# Nanobody edits against copper resistance protein CopC, step by step

The target is copper resistance protein CopC from the Rhizobium/Agrobacterium group, and the binder is a nanobody. Residues in both chains are numbered sequentially along the sequences shown, so the nanobody numbers do not follow an antibody numbering scheme.

Target sequence: MRRLPTTLWAMALGFVIVNAVSAWGDGFENVILSSTKDAKESEATFTTDTPKIFVQAHMTDAVKSGSTVVVSWIAVDTGGAAPPNYKIDEVSLHVILANVIDSALSKPNNGWPVGDYNVVFSVDGAVRETIDFKVK

Starting binder sequence: QVQLQESGGGLVQPGGSLRLSCAASGSISGDYFLGWYRQPPGKQREWVATIDSDGTLKYADSVKGRFAISRDNAKNTVYLQMNDLKPEDTAVYYCNAHLSGRDSWGQGTQVTVSS

This is the structural model for those sequences.
Amino acid sequence: MRRLPTTLWAMALGFVIVNAVSAWGDGFENVILSSTKDAKESEATFTTDTPKIFVQAHMTDAVKSGSTVVVSWIAVDTGGAAPPNYKIDEVSLHVILANVIDSALSKPNNGWPVGDYNVVFSVDGAVRETIDFKVK
Amino acid sequence: QVQLQESGGGLVQPGGSLRLSCAASGSISGDYFLGWYRQPPGKQREWVATIDSDGTLKYADSVKGRFAISRDNAKNTVYLQMNDLKPEDTAVYYCNAHLSGRDSWGQGTQVTVSS
């Protein structure tokens, strides 16, 4: 029994395959974003009074020992509460033996601005994974 | 933690100009995001202008072409030149220095644009 894989026609779309190559090499799996530390399921929407938002990801061997991994928290569009694509905070890890990276962001004193946000994982300055969330 | 102090606010007629200054008590490195925010009467604080750490300038749409942000590293000072002022620019203006999740805010300076 042979299933003709759709991947064969995708390989014929050479520039589309460039996008698929980035998915193969992102280096991050089991990415969980949550209002609860060590949650098992990811959330994509939070409230303005959410005390803290946590992110955790497992690094694959596509993230090489000796790399620097950066997790960046970005306010993408908050309707003028912050600049567009504003870097709120970030954390860096110099990878030797770790296979988990985590970060958390606490509620601002006046609550989270309503809007669109993301968390960006970079390896040696190259973006590998982006997780979107909203505050309502 | 750097301390910030704004000056240069005041009462001005529509179409007028003001220059705000923000003096820092300590060295502001190139890693800071430096900015101006404002709080109009009865409204939430809103972003006005930013110098990011690589020197890129960004402006809110409502002030583009009228306001200019700059800094003088020798004086540890950030400026906001405000031209063609309008009544809707009336607000308390705050200076901000942001570094890796830490914010420093000034006390604010009142700008009132009134005929």

Every structure and every outcome below is computed, not measured, so all that is said here about binding rests on prediction.

## Step 1: D103→I

This edit swaps the binder's D103, near the end of CDR3, for isoleucine. Think of D103→I as a predicted downgrade to binding. The baseline stays the starting design.

No contact can be credited or blamed, because the model does not settle on a trustworthy way of docking either chain. What is certain is the chemical change: a small, negatively charged side chain becomes a larger, greasy one. Losing the charge may be what costs the design, but that is only an inference.

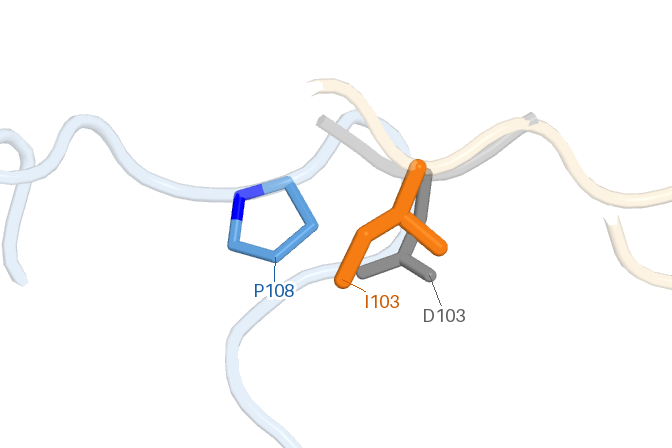
D103→I in the binder, with the old side chain gray, the new one orange and target residue P108 blue; the old binder is laid onto the new pose. Throughout, dashed lines are the polar contacts of just the one model drawn; a bond that most other predictions lack is treated as absent in the text.

## Step 2: S100→N

S100 sits in the middle of CDR3, and here it becomes asparagine. Under S100→N, the interface with the target is predicted to become neither stronger nor weaker. The baseline is unchanged.

The starting design offers no dependable pose to compare with. In the variant, N100 makes only light contact with the target's I88, D89 and E90. Asparagine is larger than serine but likewise polar and uncharged, so a small effect is plausible: the edit changes the size of the side chain more than its character.

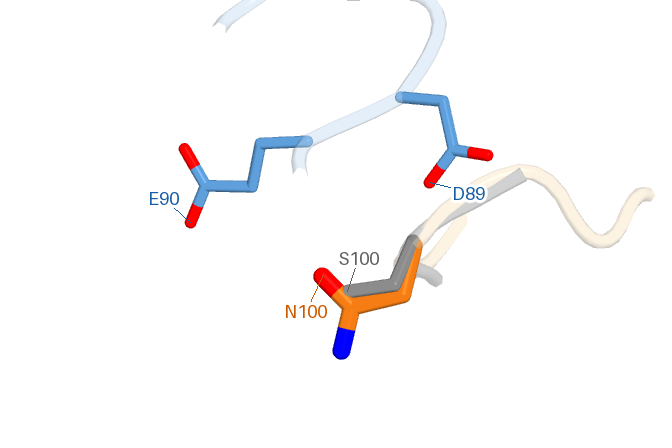
S100→N in the binder, beside target residues D89 and E90.

## Step 3: S100→G and G101→S

Two neighbours in CDR3 change together: S100 loses its side chain, and G101 gains a small polar one. If the binder is edited by S100→G and G101→S, it is predicted to bind the target less strongly. The starting design remains the baseline.

Neither version docks in a way the model is sure of, so the contacts don't explain the drop. The pair in effect moves a hydroxyl group one position along the loop. Since both edits arrive together, the loss cannot be assigned to either one.

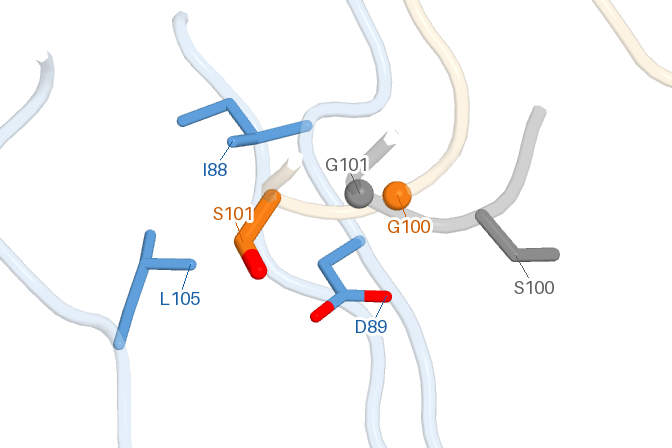
S100→G and G101→S in the binder, with target residues I88, D89 and L105.

## Step 4: S100→K and G101→S

The serine at 101 appears again, this time beside a lysine at 100, which is long and positively charged. The entry for S100→K with G101→S lists its predicted effect on binding as unfavorable, and the baseline does not move.

A positive charge might be expected to suit a stretch of target that contains the acidic D89 and E90. The model nevertheless finds no reliable pose, so there is no sign that such a pairing forms. This step shares G101→S with the previous one, which makes that edit a suspect, but it has not been tried alone.

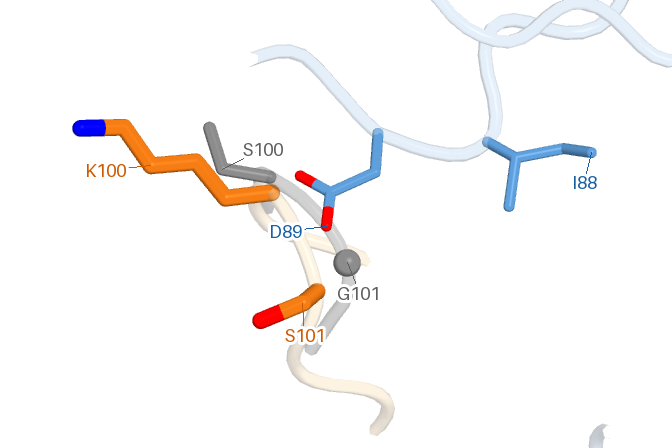
S100→K and G101→S in the binder, with target residues I88 and D89.

## Step 5: S100→V

Position 100 is edited alone once more, now to valine, which is compact and greasy. In the S100→V variant, predicted recognition of the target is equal to that of the baseline, which therefore stays in place.

V100 does find neighbours, resting against K87, D89 and E90 of the target. All three carry charge, and a greasy side chain can offer them neither a hydrogen bond nor an opposite charge. That may be why a visible contact brings no predicted gain.

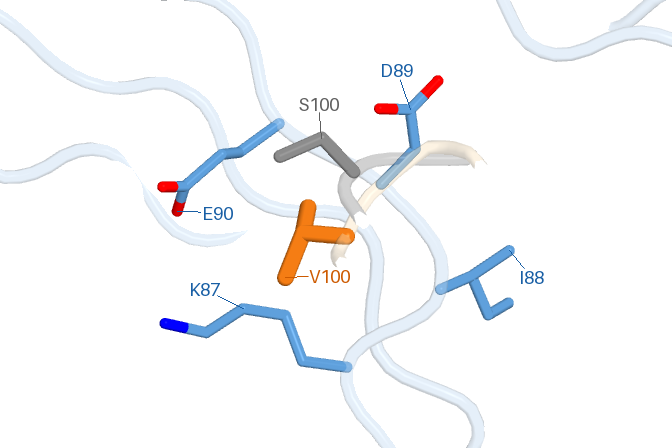
S100→V in the binder, with target residues K87, I88, D89 and E90.

## Step 6: T50→V and K58→M

Attention moves to CDR2, where T50 becomes valine and K58 becomes methionine. Think of this pair as a large predicted upgrade to binding. Both edits are carried forward, and the baseline now has V50 and M58.

The starting design gave no dependable contacts at either position. In the new model, both V50 and M58 lie against the target's P83, which sits in a loop. Proline is a largely nonpolar surface, so replacing a polar and a charged side chain with two greasy ones plausibly suits it. The edits were made together, so their shares of the gain are unknown.

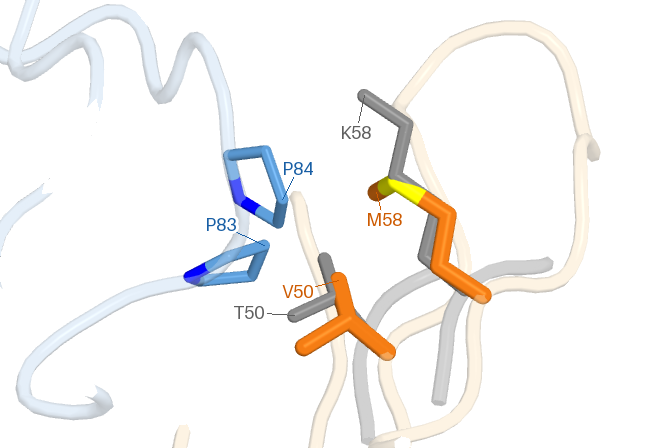
T50→V and K58→M in the binder, with target residues P83 and P84.

## Step 7: G101→V

Back in CDR3, G101 is changed to valine. Under G101→V, the interface with the target is predicted to become weaker, and the baseline keeps its glycine.

In the baseline, G101 lightly brushes I88 and D89. In the variant, V101 presses against D89, and the neighbouring S100 gains a hydrogen bond to that same residue. On paper that is more contact, so the contacts don't explain the loss. One possible reason is size: valine puts bulk where glycine has no side chain at all.

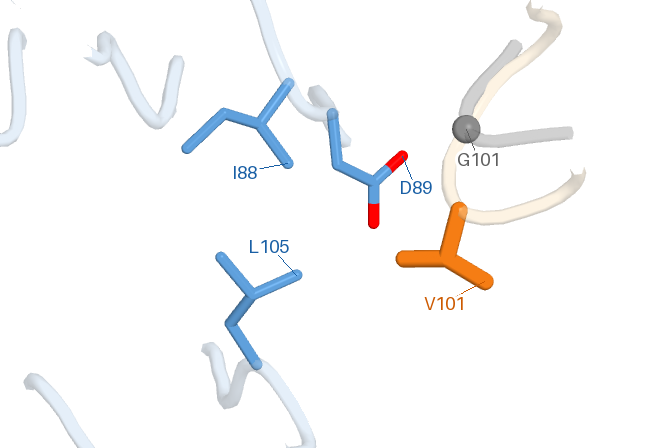
G101→V in the binder, with target residues I88, D89 and L105.

## Step 8: H98→I

H98 lies near the start of CDR3, and this edit makes it isoleucine. If the binder is edited by H98→I, it is predicted to bind the target far less strongly. H98 stays in the baseline.

In the baseline this histidine does several jobs at once. It stacks against the target's Y86, hydrogen-bonds to that same residue, and makes another hydrogen bond to the backbone of I88. Isoleucine's side chain cannot form hydrogen bonds, and with it the model no longer finds a pose it trusts. The lost polar contacts are a likely cause.

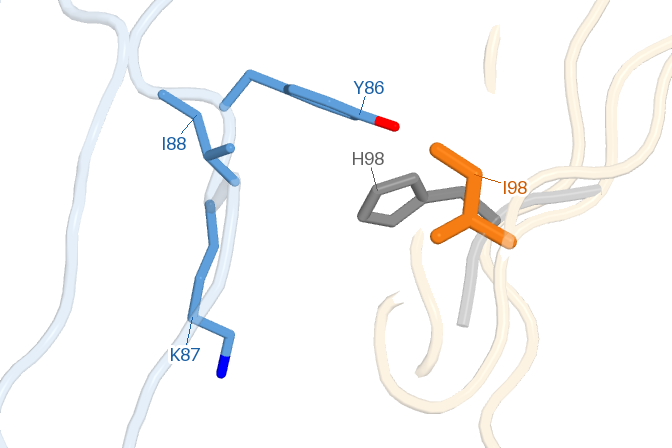
H98→I in the binder, with target residues Y86, K87 and I88; the variant is laid onto the earlier design's pose.

## Step 9: D103→Y

D103 is edited again, this time to tyrosine, which is large and aromatic. The entry for D103→Y lists its predicted effect on binding as strongly unfavorable. The aspartate is kept in the baseline.

D103 has only a glancing contact with the target's Y86, too slight to account for so large a drop. With Y103, the model loses its confident pose altogether. Isoleucine at this position was also predicted to hurt. Both replacements are bulkier than aspartate and lack its charge, so either difference could matter.

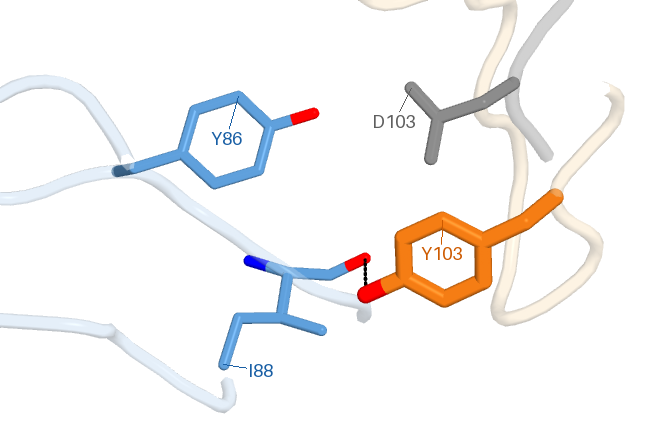
D103→Y in the binder, with target residues Y86 and I88.

## Step 10: F33→Y

F33, in CDR1, becomes tyrosine, which amounts to adding one hydroxyl group to the ring. In the F33→Y variant, predicted recognition of the target is improved over the baseline. The edit is carried forward, joining V50 and M58.

F33 already lies against the target's Y86. Y33 keeps that contact, extends it to K87, and adds a hydrogen bond to the backbone of K87. The likely reason for the gain is simple: the aromatic ring is retained, while the hydroxyl lets the side chain bond to a polar strand backbone that phenylalanine could not satisfy.

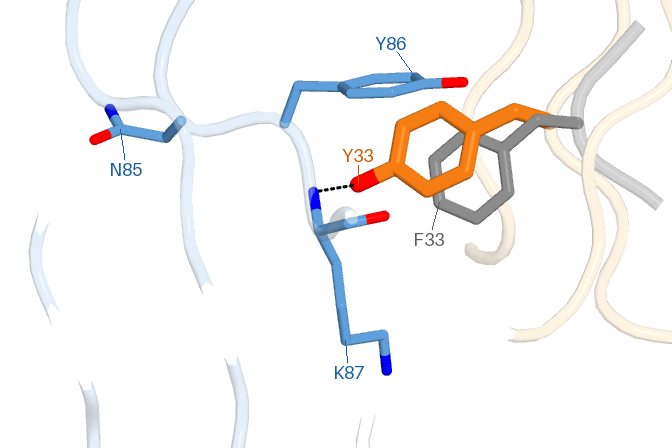
F33→Y in the binder, with target residues N85, Y86 and K87.

## Step 11: H98→M

H98 is tested again, now as methionine, a long and flexible greasy side chain. Think of H98→M as a predicted downgrade to binding, so the histidine remains in the baseline.

In the current baseline, H98 stacks on Y86, hydrogen-bonds to it, and also bonds to the backbone of K87 and I88. M98 still rests against Y86 and I88, but every one of those hydrogen bonds is gone. Contact through greasy surface alone seems not to replace them.

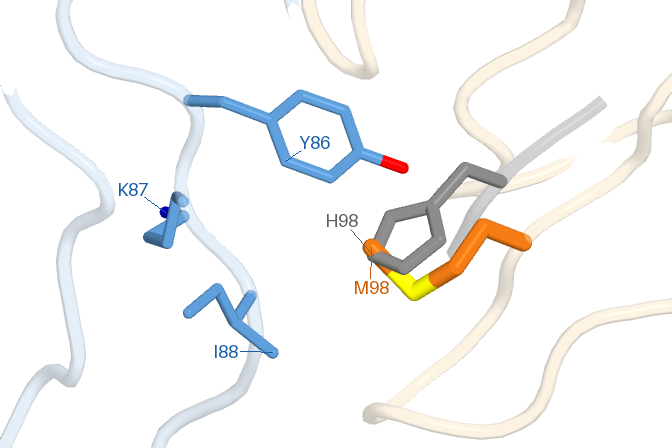
H98→M in the binder, with target residues Y86, K87 and I88.

## Step 12: Y33→K

The tyrosine now at position 33 is replaced with lysine. Under Y33→K, the interface with the target is predicted to become neither stronger nor weaker. The baseline keeps Y33.

K33 still lies along the target's Y86 and still hydrogen-bonds to the backbone of K87, though it no longer rests against K87 itself. Elsewhere, H98 loses its hydrogen bond to Y86. Lysine, like tyrosine, is long enough to reach and polar at its tip, which may be why the two come out level here.

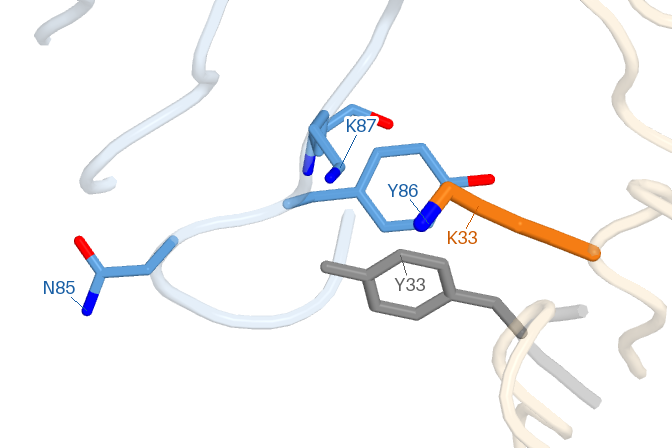
Y33→K in the binder, with target residues N85, Y86 and K87.

## Step 13: N96→L

N96, at the beginning of CDR3, becomes leucine. If the binder is edited by N96→L, it is predicted to bind the target less strongly, and the baseline is left alone.

Both side chains only graze the target's Y86. Meanwhile the variant gains contacts elsewhere: the binder's D31 forms a salt bridge with K87, though it also sits near the like-charged E90, and Y37 hydrogen-bonds to the backbone of A81. These changes don't explain the loss. Swapping a polar side chain for a greasy one may carry a cost that the contacts do not show.

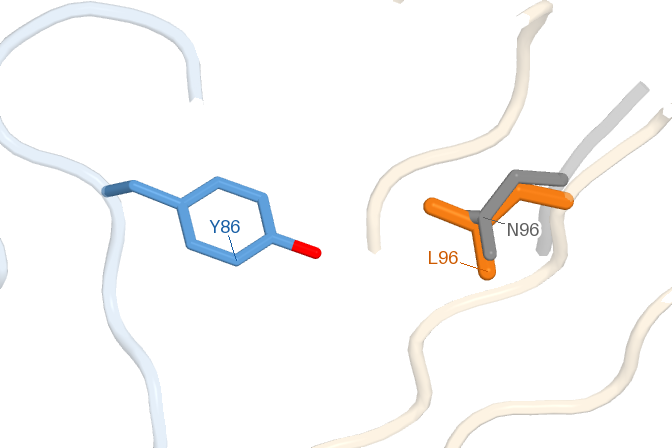
N96→L in the binder, with target residue Y86.

## Step 14: S100→D

Position 100 now receives a negative charge, as serine becomes aspartate. The entry for S100→D lists its predicted effect on binding as favorable. The edit is carried forward, so the baseline now has V50, M58, Y33 and D100.

The direct contact gives no obvious reason, since D100 only skims D89, a residue of like charge. Around it, D31 gains a salt bridge with K87 while sitting close to E90, M58 lets go of P83, and G101 loses a backbone-to-backbone hydrogen bond with I88. The salt bridge may help, but it also appeared in the N96→L variant, which fared worse. The cause stays open.

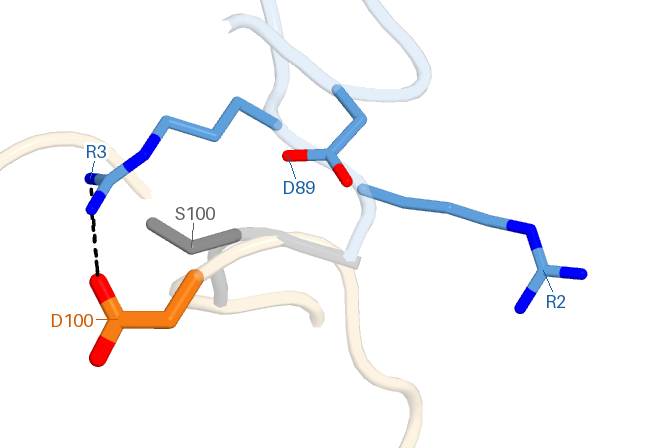
S100→D in the binder, with target residues R2, R3 and D89.

## Step 15: Y33→P and H98→F

Two contact residues change at once: Y33 in CDR1 to proline, and H98 in CDR3 to phenylalanine. In this double variant, predicted recognition of the target is far poorer than in the baseline, which stands.

In the baseline, both side chains lie against Y86 and both hydrogen-bond to the target's backbone, Y33 at K87 and H98 at I88. H98 also bonds to Y86. Neither proline nor phenylalanine has a side chain that can form such bonds, and the model is left without a confident pose. How much each edit contributes cannot be separated.

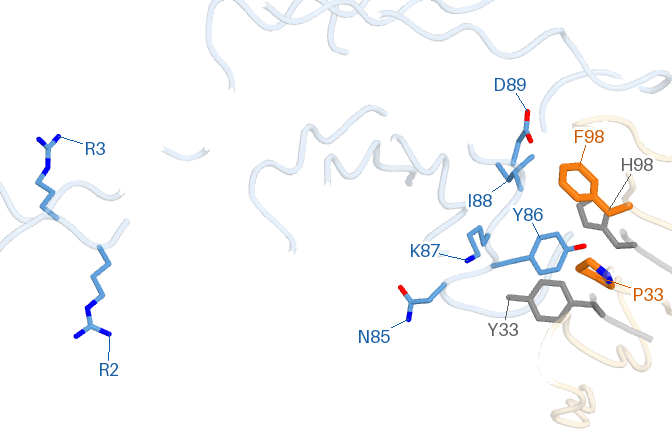
Y33→P and H98→F in the binder, with target residues R2, R3, N85, Y86, K87, I88 and D89.

## Step 16: R102→L

R102, late in CDR3, gives up its positive charge to become leucine. Think of R102→L as a predicted downgrade to binding. The arginine stays in the baseline.

Neither side chain holds a lasting contact with the target, so any effect must be indirect. The whole pose shifts: M58 comes to rest on P83 again, while D31 loses its salt bridge with K87 and its closeness to E90. Losing the charge at 102 may be what disturbs the arrangement, though the contacts alone cannot prove it.

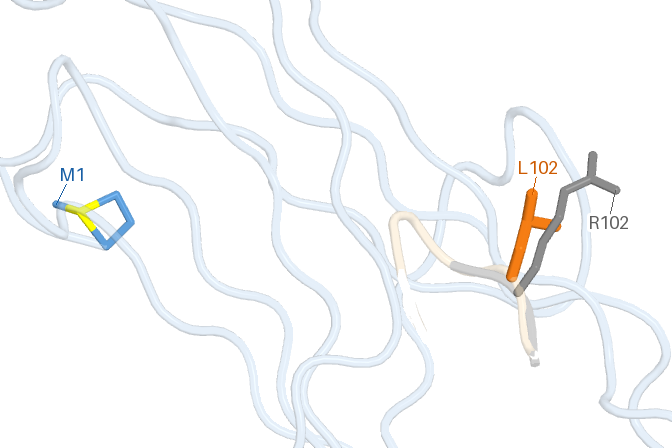
R102→L in the binder, with target residue M1.

## Step 17: R102→K

The same arginine now becomes lysine, which differs in shape but keeps the positive charge. Under R102→K, the interface with the target is predicted to become neither stronger nor weaker, and the baseline does not change.

As before, position 102 has no steady contact in either version. Set beside the leucine variant, this result fits the idea that a positive charge is what matters here, more than the exact side chain carrying it.

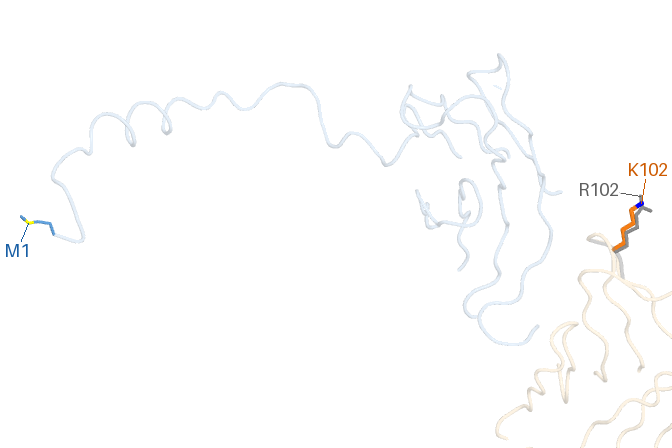
R102→K in the binder, with target residue M1.

## Step 18: D31→L and H98→N

The last pair removes the charge from D31 in CDR1 and turns H98 into asparagine. If the binder is edited by D31→L and H98→N, it is predicted to bind the target far less strongly. The baseline is kept.

L31 has no steady contact, so the salt bridge with K87 is gone. N98 keeps a hydrogen bond to Y86 but loses the stacking against it and the bond to the backbone of I88. The pose shifts, bringing Y32 against K87 and M58 against P83, yet these gains do not compensate. Both edits remove baseline contacts, and their effects cannot be told apart.

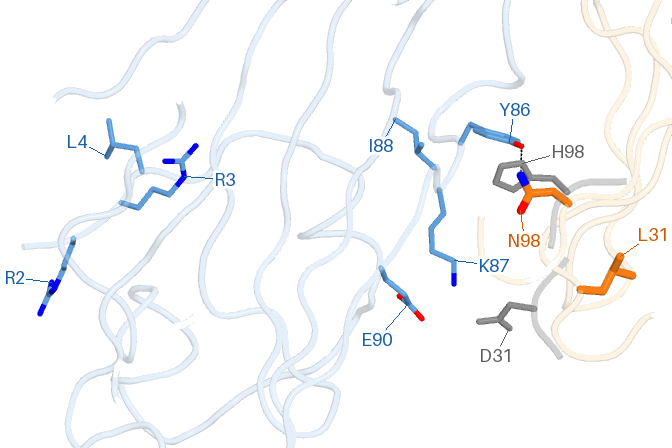
D31→L and H98→N in the binder, with target residues R2, R3, L4, Y86, K87, I88 and E90.

## The final design

The best design overall is the baseline left by S100→D. It differs from the start by T50→V, K58→M, F33→Y and S100→D, and it is predicted to bind far better than the starting design, with an interface the model is confident in.

Final binder sequence: QVQLQESGGGLVQPGGSLRLSCAASGSISGDYYLGWYRQPPGKQREWVAVIDSDGTLMYADSVKGRFAISRDNAKNTVYLQMNDLKPEDTAVYYCNAHLDGRDSWGQGTQVTVSS

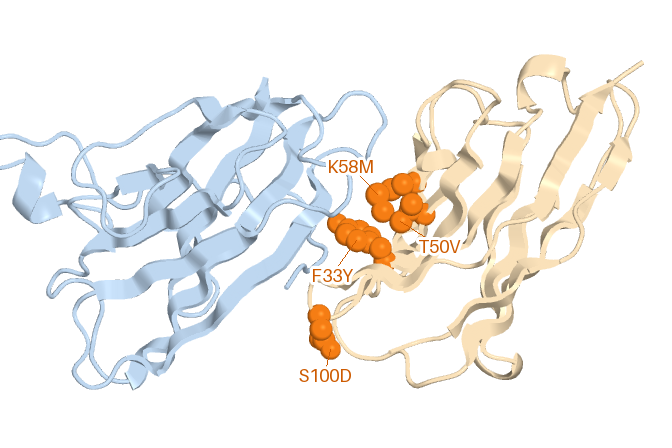
The whole final complex, with the target pale blue, the binder pale orange and the side chains that differ from the start shown as orange spheres.

## What this target wants from a binder

The predictions favor a binder that meets two neighbouring surfaces of CopC: the strand running from Y86 to E90, and the proline-bearing loop from G80 to P84.

On the strand, H98 is the clearest anchor. It combines an aromatic ring for Y86 with hydrogen bonds to Y86 and the backbone of I88. Isoleucine and methionine alone both fare worse, and phenylalanine and asparagine fail in company with other edits, so the predictions favor keeping histidine. Position 33 wants reach plus a polar tip: tyrosine improves on phenylalanine, and lysine matches tyrosine. Proline there looks risky, though it was tried only alongside a change at H98. D31 offers a salt bridge to K87, but its value is uncertain, because its only replacement came with another edit.

On the loop, the unchanged framework residue W47 lies against G80, A82, P83 and P84 and shares a backbone hydrogen bond with G80. V50 adds a greasy contact with P83. V50 and M58 arrived together with a large gain, so greasy side chains are favored in CDR2 as a pair. M58's own contact comes and goes without tracking the outcome.

The rest of CDR3 calls for restraint. Aspartate is the best choice seen at 100, for reasons the contacts leave unclear, while asparagine and valine made no difference in the starting design. Glycine is the safer choice at 101, a positive charge at 102, aspartate at 103 and asparagine at 96. Above all, the predictions advise against trading polar or charged CDR3 residues for greasy ones merely to gain surface contact: at 96, 98, 102 and 103 that trade is predicted to weaken binding, and at 100 it gains nothing.